Student: Which surface does this nanobody cover on its target, a helix-turn-helix transcriptional regulator from Pseudomonas?

Target sequence: MKNNQCKAARALLGWSQTDLARESKASQRTIKNFEAGRVEPRQLTLLALIGAFERQGVVMLASGGVDFAAGRVEEGGEL

Starting nanobody: QVQLVESGGGLVQPGGSLRLSCAASGFALRNHIVSWVRQAPGEGFEWVSSIFRGGYVLDGDSAKGRFTTSRDDAKNTLYLQMSNLQPEDTGVYYCATDLPGYDLLSASSWGQGTQVTVSS

Tutor: Mostly the helix from target Q43 to R55, along with K25, A26 and M1. Numbering is sequential along each chain, with no antibody scheme. Every structure here, and every gain, loss or tie, is a computed estimate rather than a measurement.

Student: Take binder mutations P100N and S108D, in CDR3. P100 grazes target A48, and S108 has no stable contact. What happens?

Tutor: Computed binding is essentially unchanged, so the starting design stays. N100 only brushes target L47 and R55, and D108 makes no lasting contact. Binder I33 gains packing on target E54 while binder Y102 loses target A26 and T45, so the changes may offset each other.

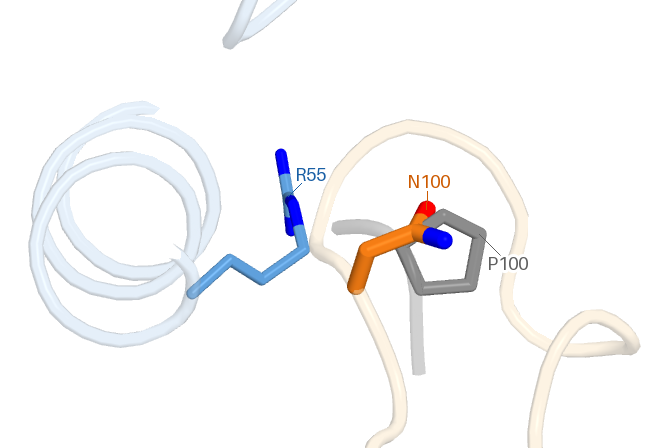
P100N near target R55, with the old side chain gray, the new one orange and target residues blue. Throughout, dashed lines are the polar contacts of just the one model drawn; only those that persist from model to model count as bonds in the text.

Student: What about S50P with Y56R, in CDR2? Binder S50 skims target L47, while Y56 lies against target I50 and hydrogen-bonds to the backbone of M1.

Tutor: This mutant is far inferior by the score, with no reliable binding geometry. Proline could distort the binder's strand, or arginine could suit the nonpolar patch poorly, but their effects cannot be separated.

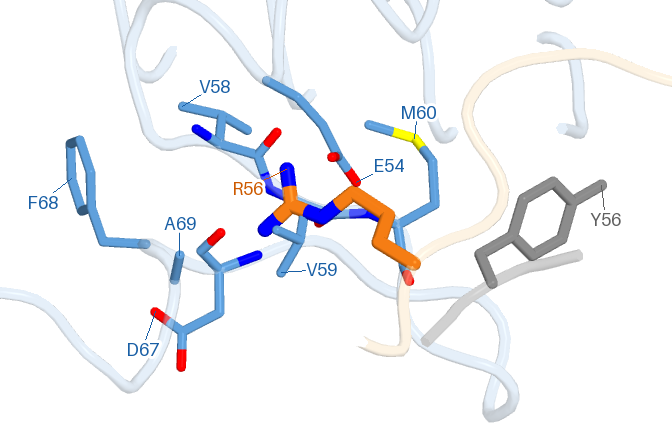
Y56R overlaid on the earlier design's pose, beside target E54, V58 to M60 and D67 to A69.

Student: Binder F52 rests on target L47, I50 and E54. How does F52K fare?

Tutor: It is predicted to weaken binding greatly, and the mutant cannot be placed with confidence. Lysine might pair with target E54, but it probably cannot replace a flat ring covering the helix's hydrophobic face.

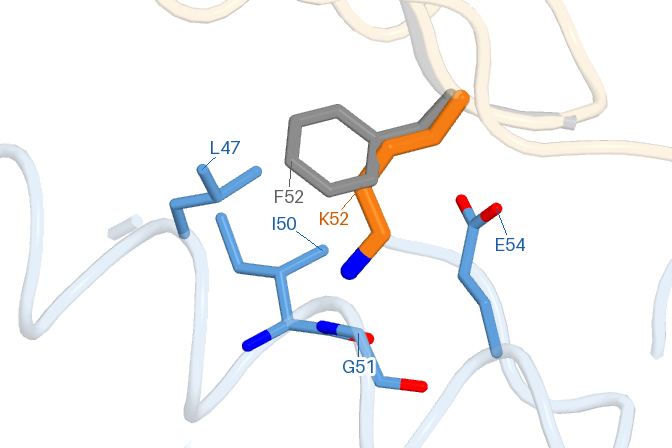
F52K overlaid on the earlier design's pose, with target L47, I50, G51 and E54.

Student: And D59N with Y102H? Binder D59 has a backbone hydrogen bond with target Q43. Binder Y102 packs against target K25, A26, T45 and A48, and hydrogen-bonds to T45.

Tutor: They come out about level in the prediction and are not kept. N59 now only grazes target Q43, and H102 just brushes target L44 and T45. The contacts do not explain why that costs so little.

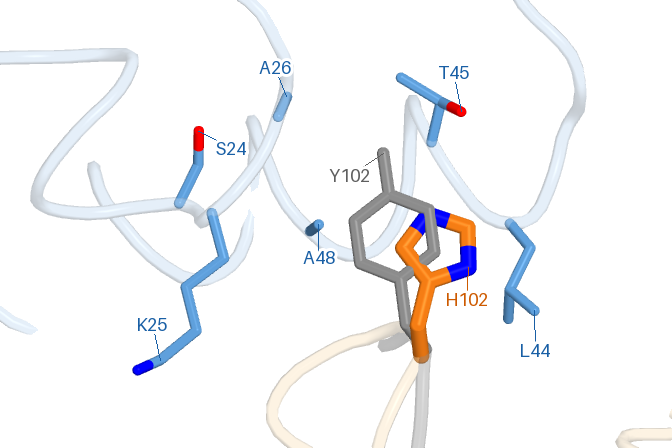
Y102H among target S24 to A26, L44, T45 and A48.

Student: Binder G54, in CDR2, lightly touches target E54 and V59. What does G54A do?

Tutor: Computed binding goes up, making this the best design so far. The added methyl sits against target V59, binder I33 packs on target E54, and binder R53 gains a salt bridge to that glutamate. Alanine probably fills a small gap and steadies the loop.

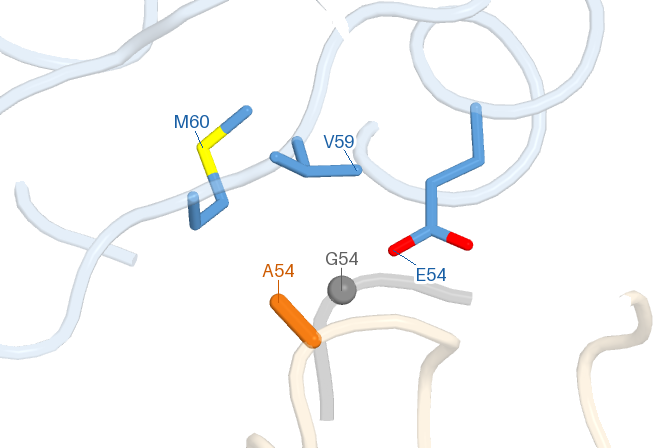
G54A beside target E54, V59 and M60.

Student: Suppose we add L99W and G101R. Binder L99 just reaches target L47, and G101 skims target L44, L47 and A48.

Tutor: That mutant underperforms the best design so far in silico. W99 does pack against target L47, but R101 finds no stable partner, and binder Y102 loses target A26 and T45. The extra bulk may push CDR3 out of position.

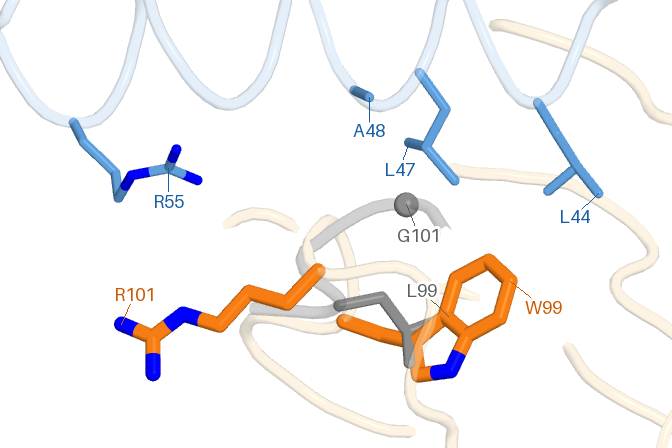
G101R and L99W with target L44, L47, A48 and R55.

Student: How about L58Q? Binder L58 lies against target Q43, L46 and L47.

Tutor: It comes out behind in the prediction. Q58 hydrogen-bonds to the backbone of target M1 and packs on L46 and I50, and binder D61 picks up target Q43. However, position 58 leaves target L47, and binder I33 leaves target E54. A polar amide probably suits this oily patch less well than leucine.

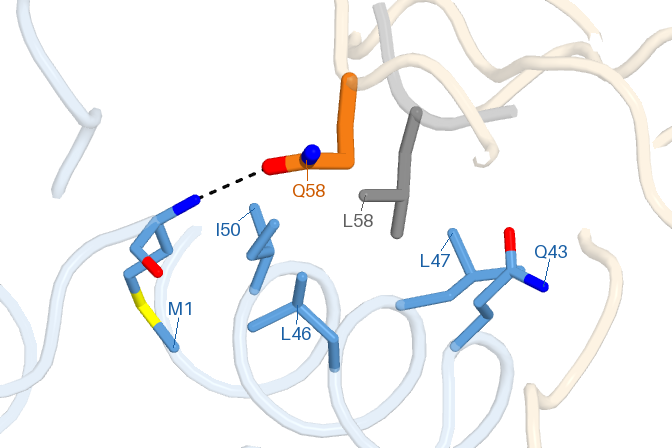
L58Q with target M1, Q43, L46, L47 and I50.

Student: Consider H32K with P100G. Binder H32, in CDR1, has no persistent target contact, and P100 grazes target A48.

Tutor: The pair is far superior by the score and becomes the best design so far. K32 has no persistent contact either, but the backbone of G100 hydrogen-bonds to target R55. Glycine's flexibility may let the loop reach that arginine, though this mutant alone cannot divide the credit.

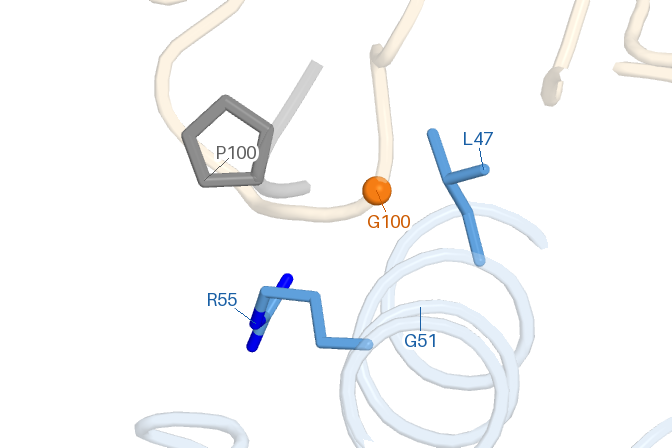
P100G with target L47, G51 and R55.

Student: In that design, binder L58 sits on target L46 and L47. What about L58F?

Tutor: Computed binding goes down sharply, and no dependable complex emerges. The rigid ring is probably too large for the space. Taken with the glutamine result, this suggests that both shape and hydrophobicity matter here.

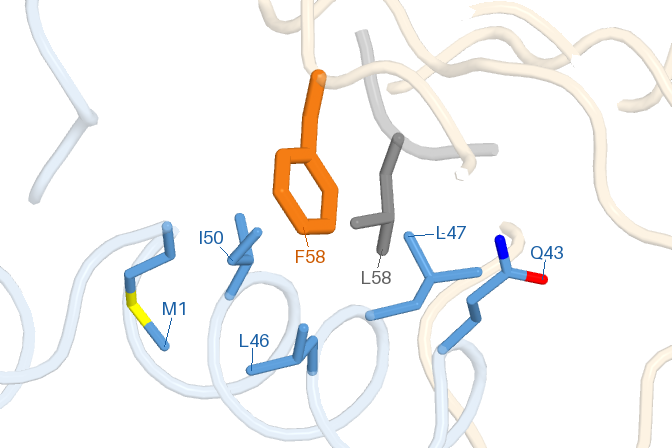
L58F with target M1, Q43, L46, L47 and I50.

Student: And Y56L with L99I? Binder Y56 hydrogen-bonds to the backbone of target M1 and packs against I50 and M60, while binder L99 brushes target L47.

Tutor: This mutant outperforms the best design so far in silico and replaces it. L56 keeps only target M60, binder L58 now reaches target I50, and I99 still just brushes target L47. A smaller residue at 56 may let its neighbor settle in, although I99 could also contribute. The bond to target M1 looks dispensable.

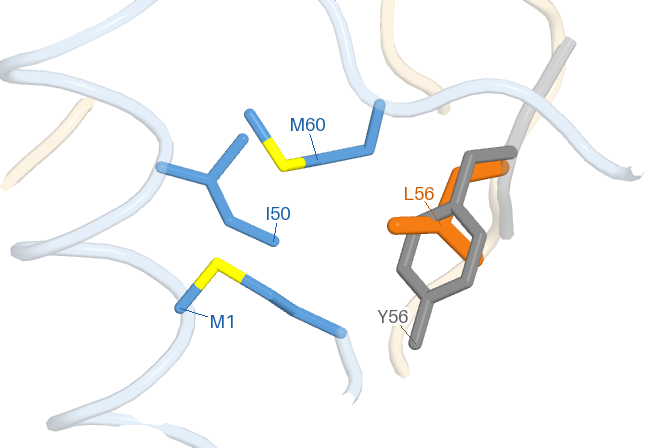
Y56L with target M1, I50 and M60.

Student: What happens with G100K and G101T? Binder G100 has its backbone bond to target R55, and G101 skims target L44, L47 and A48.

Tutor: They are predicted to weaken binding substantially. T101 packs against those same residues, but K100 loses target R55 and finds nothing stable instead. Binder Y102 also loses target A26, L44 and its hydrogen bond to T45. Side chains here may reshape the loop, and lysine could be repelled by the arginine.

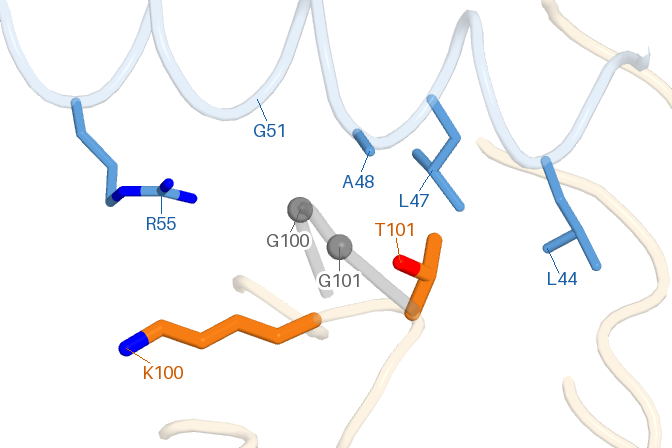
G101T and G100K with target L44, L47, A48, G51 and R55.

Student: How does L56F with G100P do? Binder L56 rests on target M60, and G100 bonds to target R55.

Tutor: It comes out far behind in the prediction. F56 moves to target I50, which binder L58 loses, so the ring may crowd its neighbor. P100 only grazes target A48 and R55, without the hydrogen bond. Either mutation could be responsible.

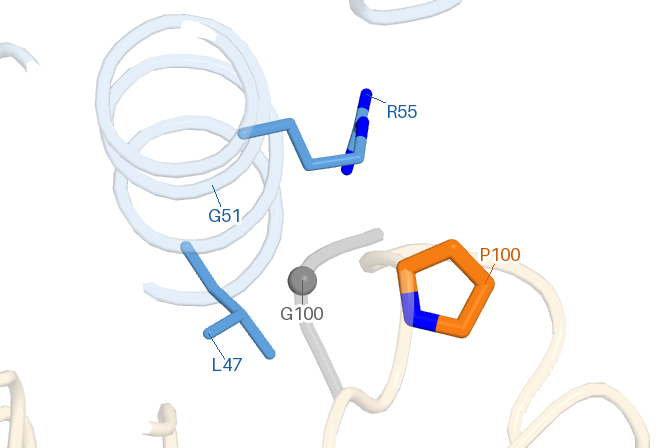
G100P with target L47, G51 and R55.

Student: What of A54G with Y102P? Binder A54 packs against target V59. Binder Y102 covers target K25, A26, L44, T45 and A48, and hydrogen-bonds to T45.

Tutor: By the score, that mutant is greatly inferior. G54 only brushes target E54, V59 and M60, and P102 merely skims target L44 and A48, although binder L56 gains target M1. Removing the helpful methyl probably costs something, and proline may also bend CDR3. Since the histidine mutant held level, lost tyrosine contacts need not be the whole cause.

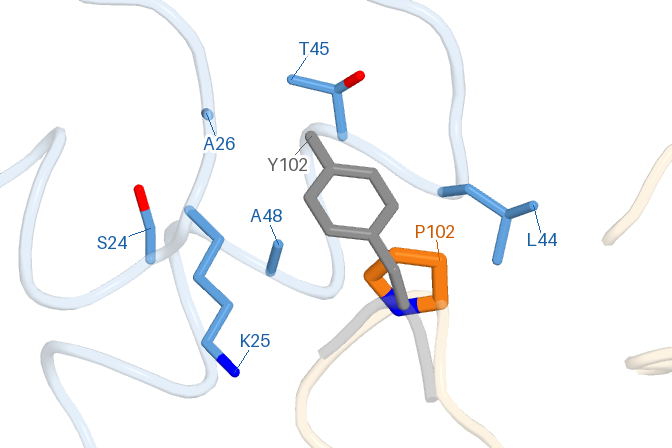
Y102P among target S24 to A26, L44, T45 and A48.

Student: And R53L with A54G? Binder R53 holds target E54 through a salt bridge and hydrogen bonds involving each partner's backbone. It packs against that glutamate and target V59, where binder A54 also rests.

Tutor: The mutant underperforms badly in silico. L53 keeps the packing and its own backbone bond, but loses the salt bridge and the bond to the target's backbone. G54 only grazes target E54 and M60. Arginine's charge probably matters, but the missing methyl shares the suspicion.

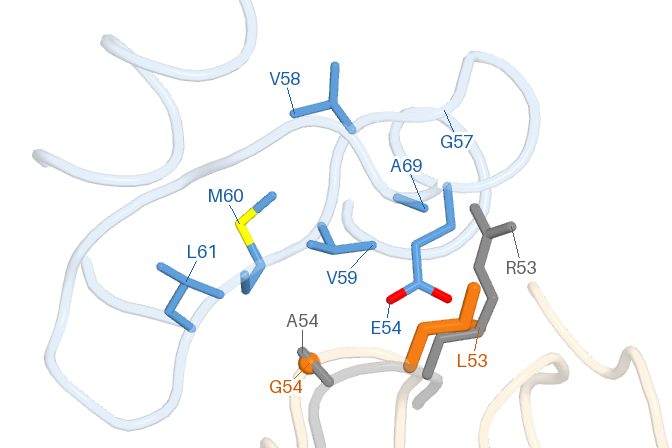
R53L and A54G with target E54, G57 to L61 and A69.

Student: What does A54P do by itself, given that binder A54 sits against target V59?

Tutor: Computed binding goes down steeply, and the model finds no trustworthy placement. Proline is also small and nonpolar, but it restricts the backbone and lacks an amide hydrogen, which this turn may not tolerate.

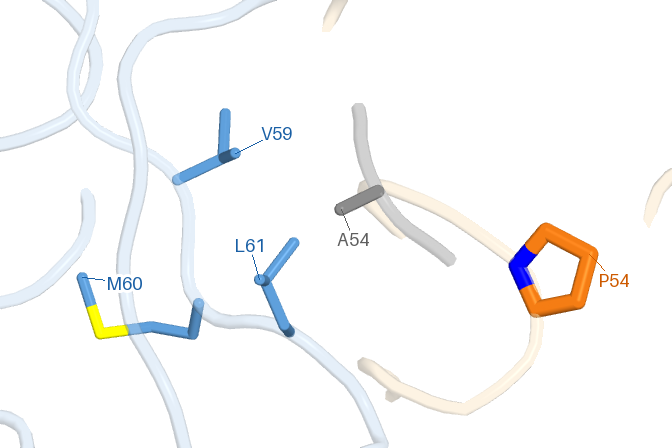
A54P overlaid on the earlier design's pose, with target V59, M60 and L61.

Student: And G100P alone, replacing the binder glycine whose backbone bonds to target R55?

Tutor: It is predicted to weaken binding greatly. The bond disappears, and P100 only brushes target A48 and R55. This isolates position 100, supporting the idea that glycine drove the earlier gain with H32K, probably by freeing the backbone.

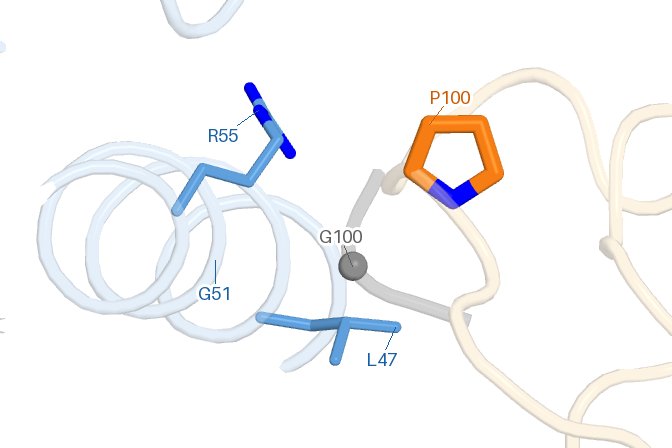
G100P with target L47, G51 and R55.

Student: Which design is best overall?

Tutor: The one carrying H32K, G54A, Y56L, L99I and P100G. It is far superior to the start by the score, and its interface is predicted with confidence.

Final nanobody: QVQLVESGGGLVQPGGSLRLSCAASGFALRNKIVSWVRQAPGEGFEWVSSIFRAGLVLDGDSAKGRFTTSRDDAKNTLYLQMSNLQPEDTGVYYCATDIGGYDLLSASSWGQGTQVTVSS

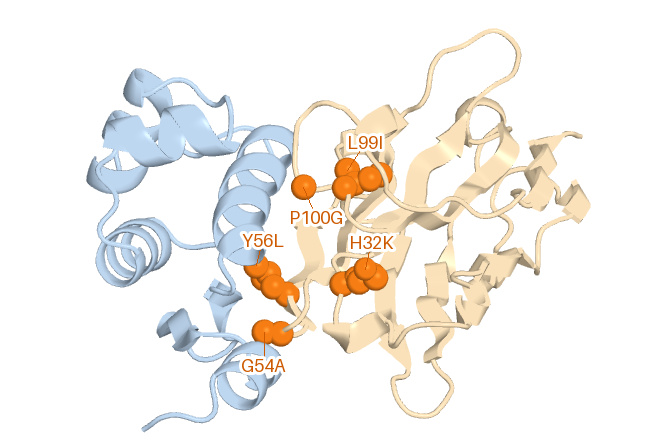
The whole final complex, with the target pale blue, the binder pale orange and side chains that differ from the start as orange spheres.

Student: So what does this target want from a binder?

Tutor: The predictions favor hydrophobic cover for target L46, L47 and I50, supplied by binder F52 and L58 alongside framework W47, which is never varied. At the target's strand, they favor compact nonpolar groups: binder A54 on V59 and, less certainly, L56 on M60. For polar contacts, they favor a flexible glycine at binder 100 bonding to target R55, and probably arginine at binder 53 pairing with target E54. Binder Y102 covers the area around target T45, though histidine appears tolerated.

They disfavor lysine at binder 52, glutamine or phenylalanine at 58, and proline at 54 or 100. Enlarging binder G101 also looks risky, although that evidence comes only from paired mutations.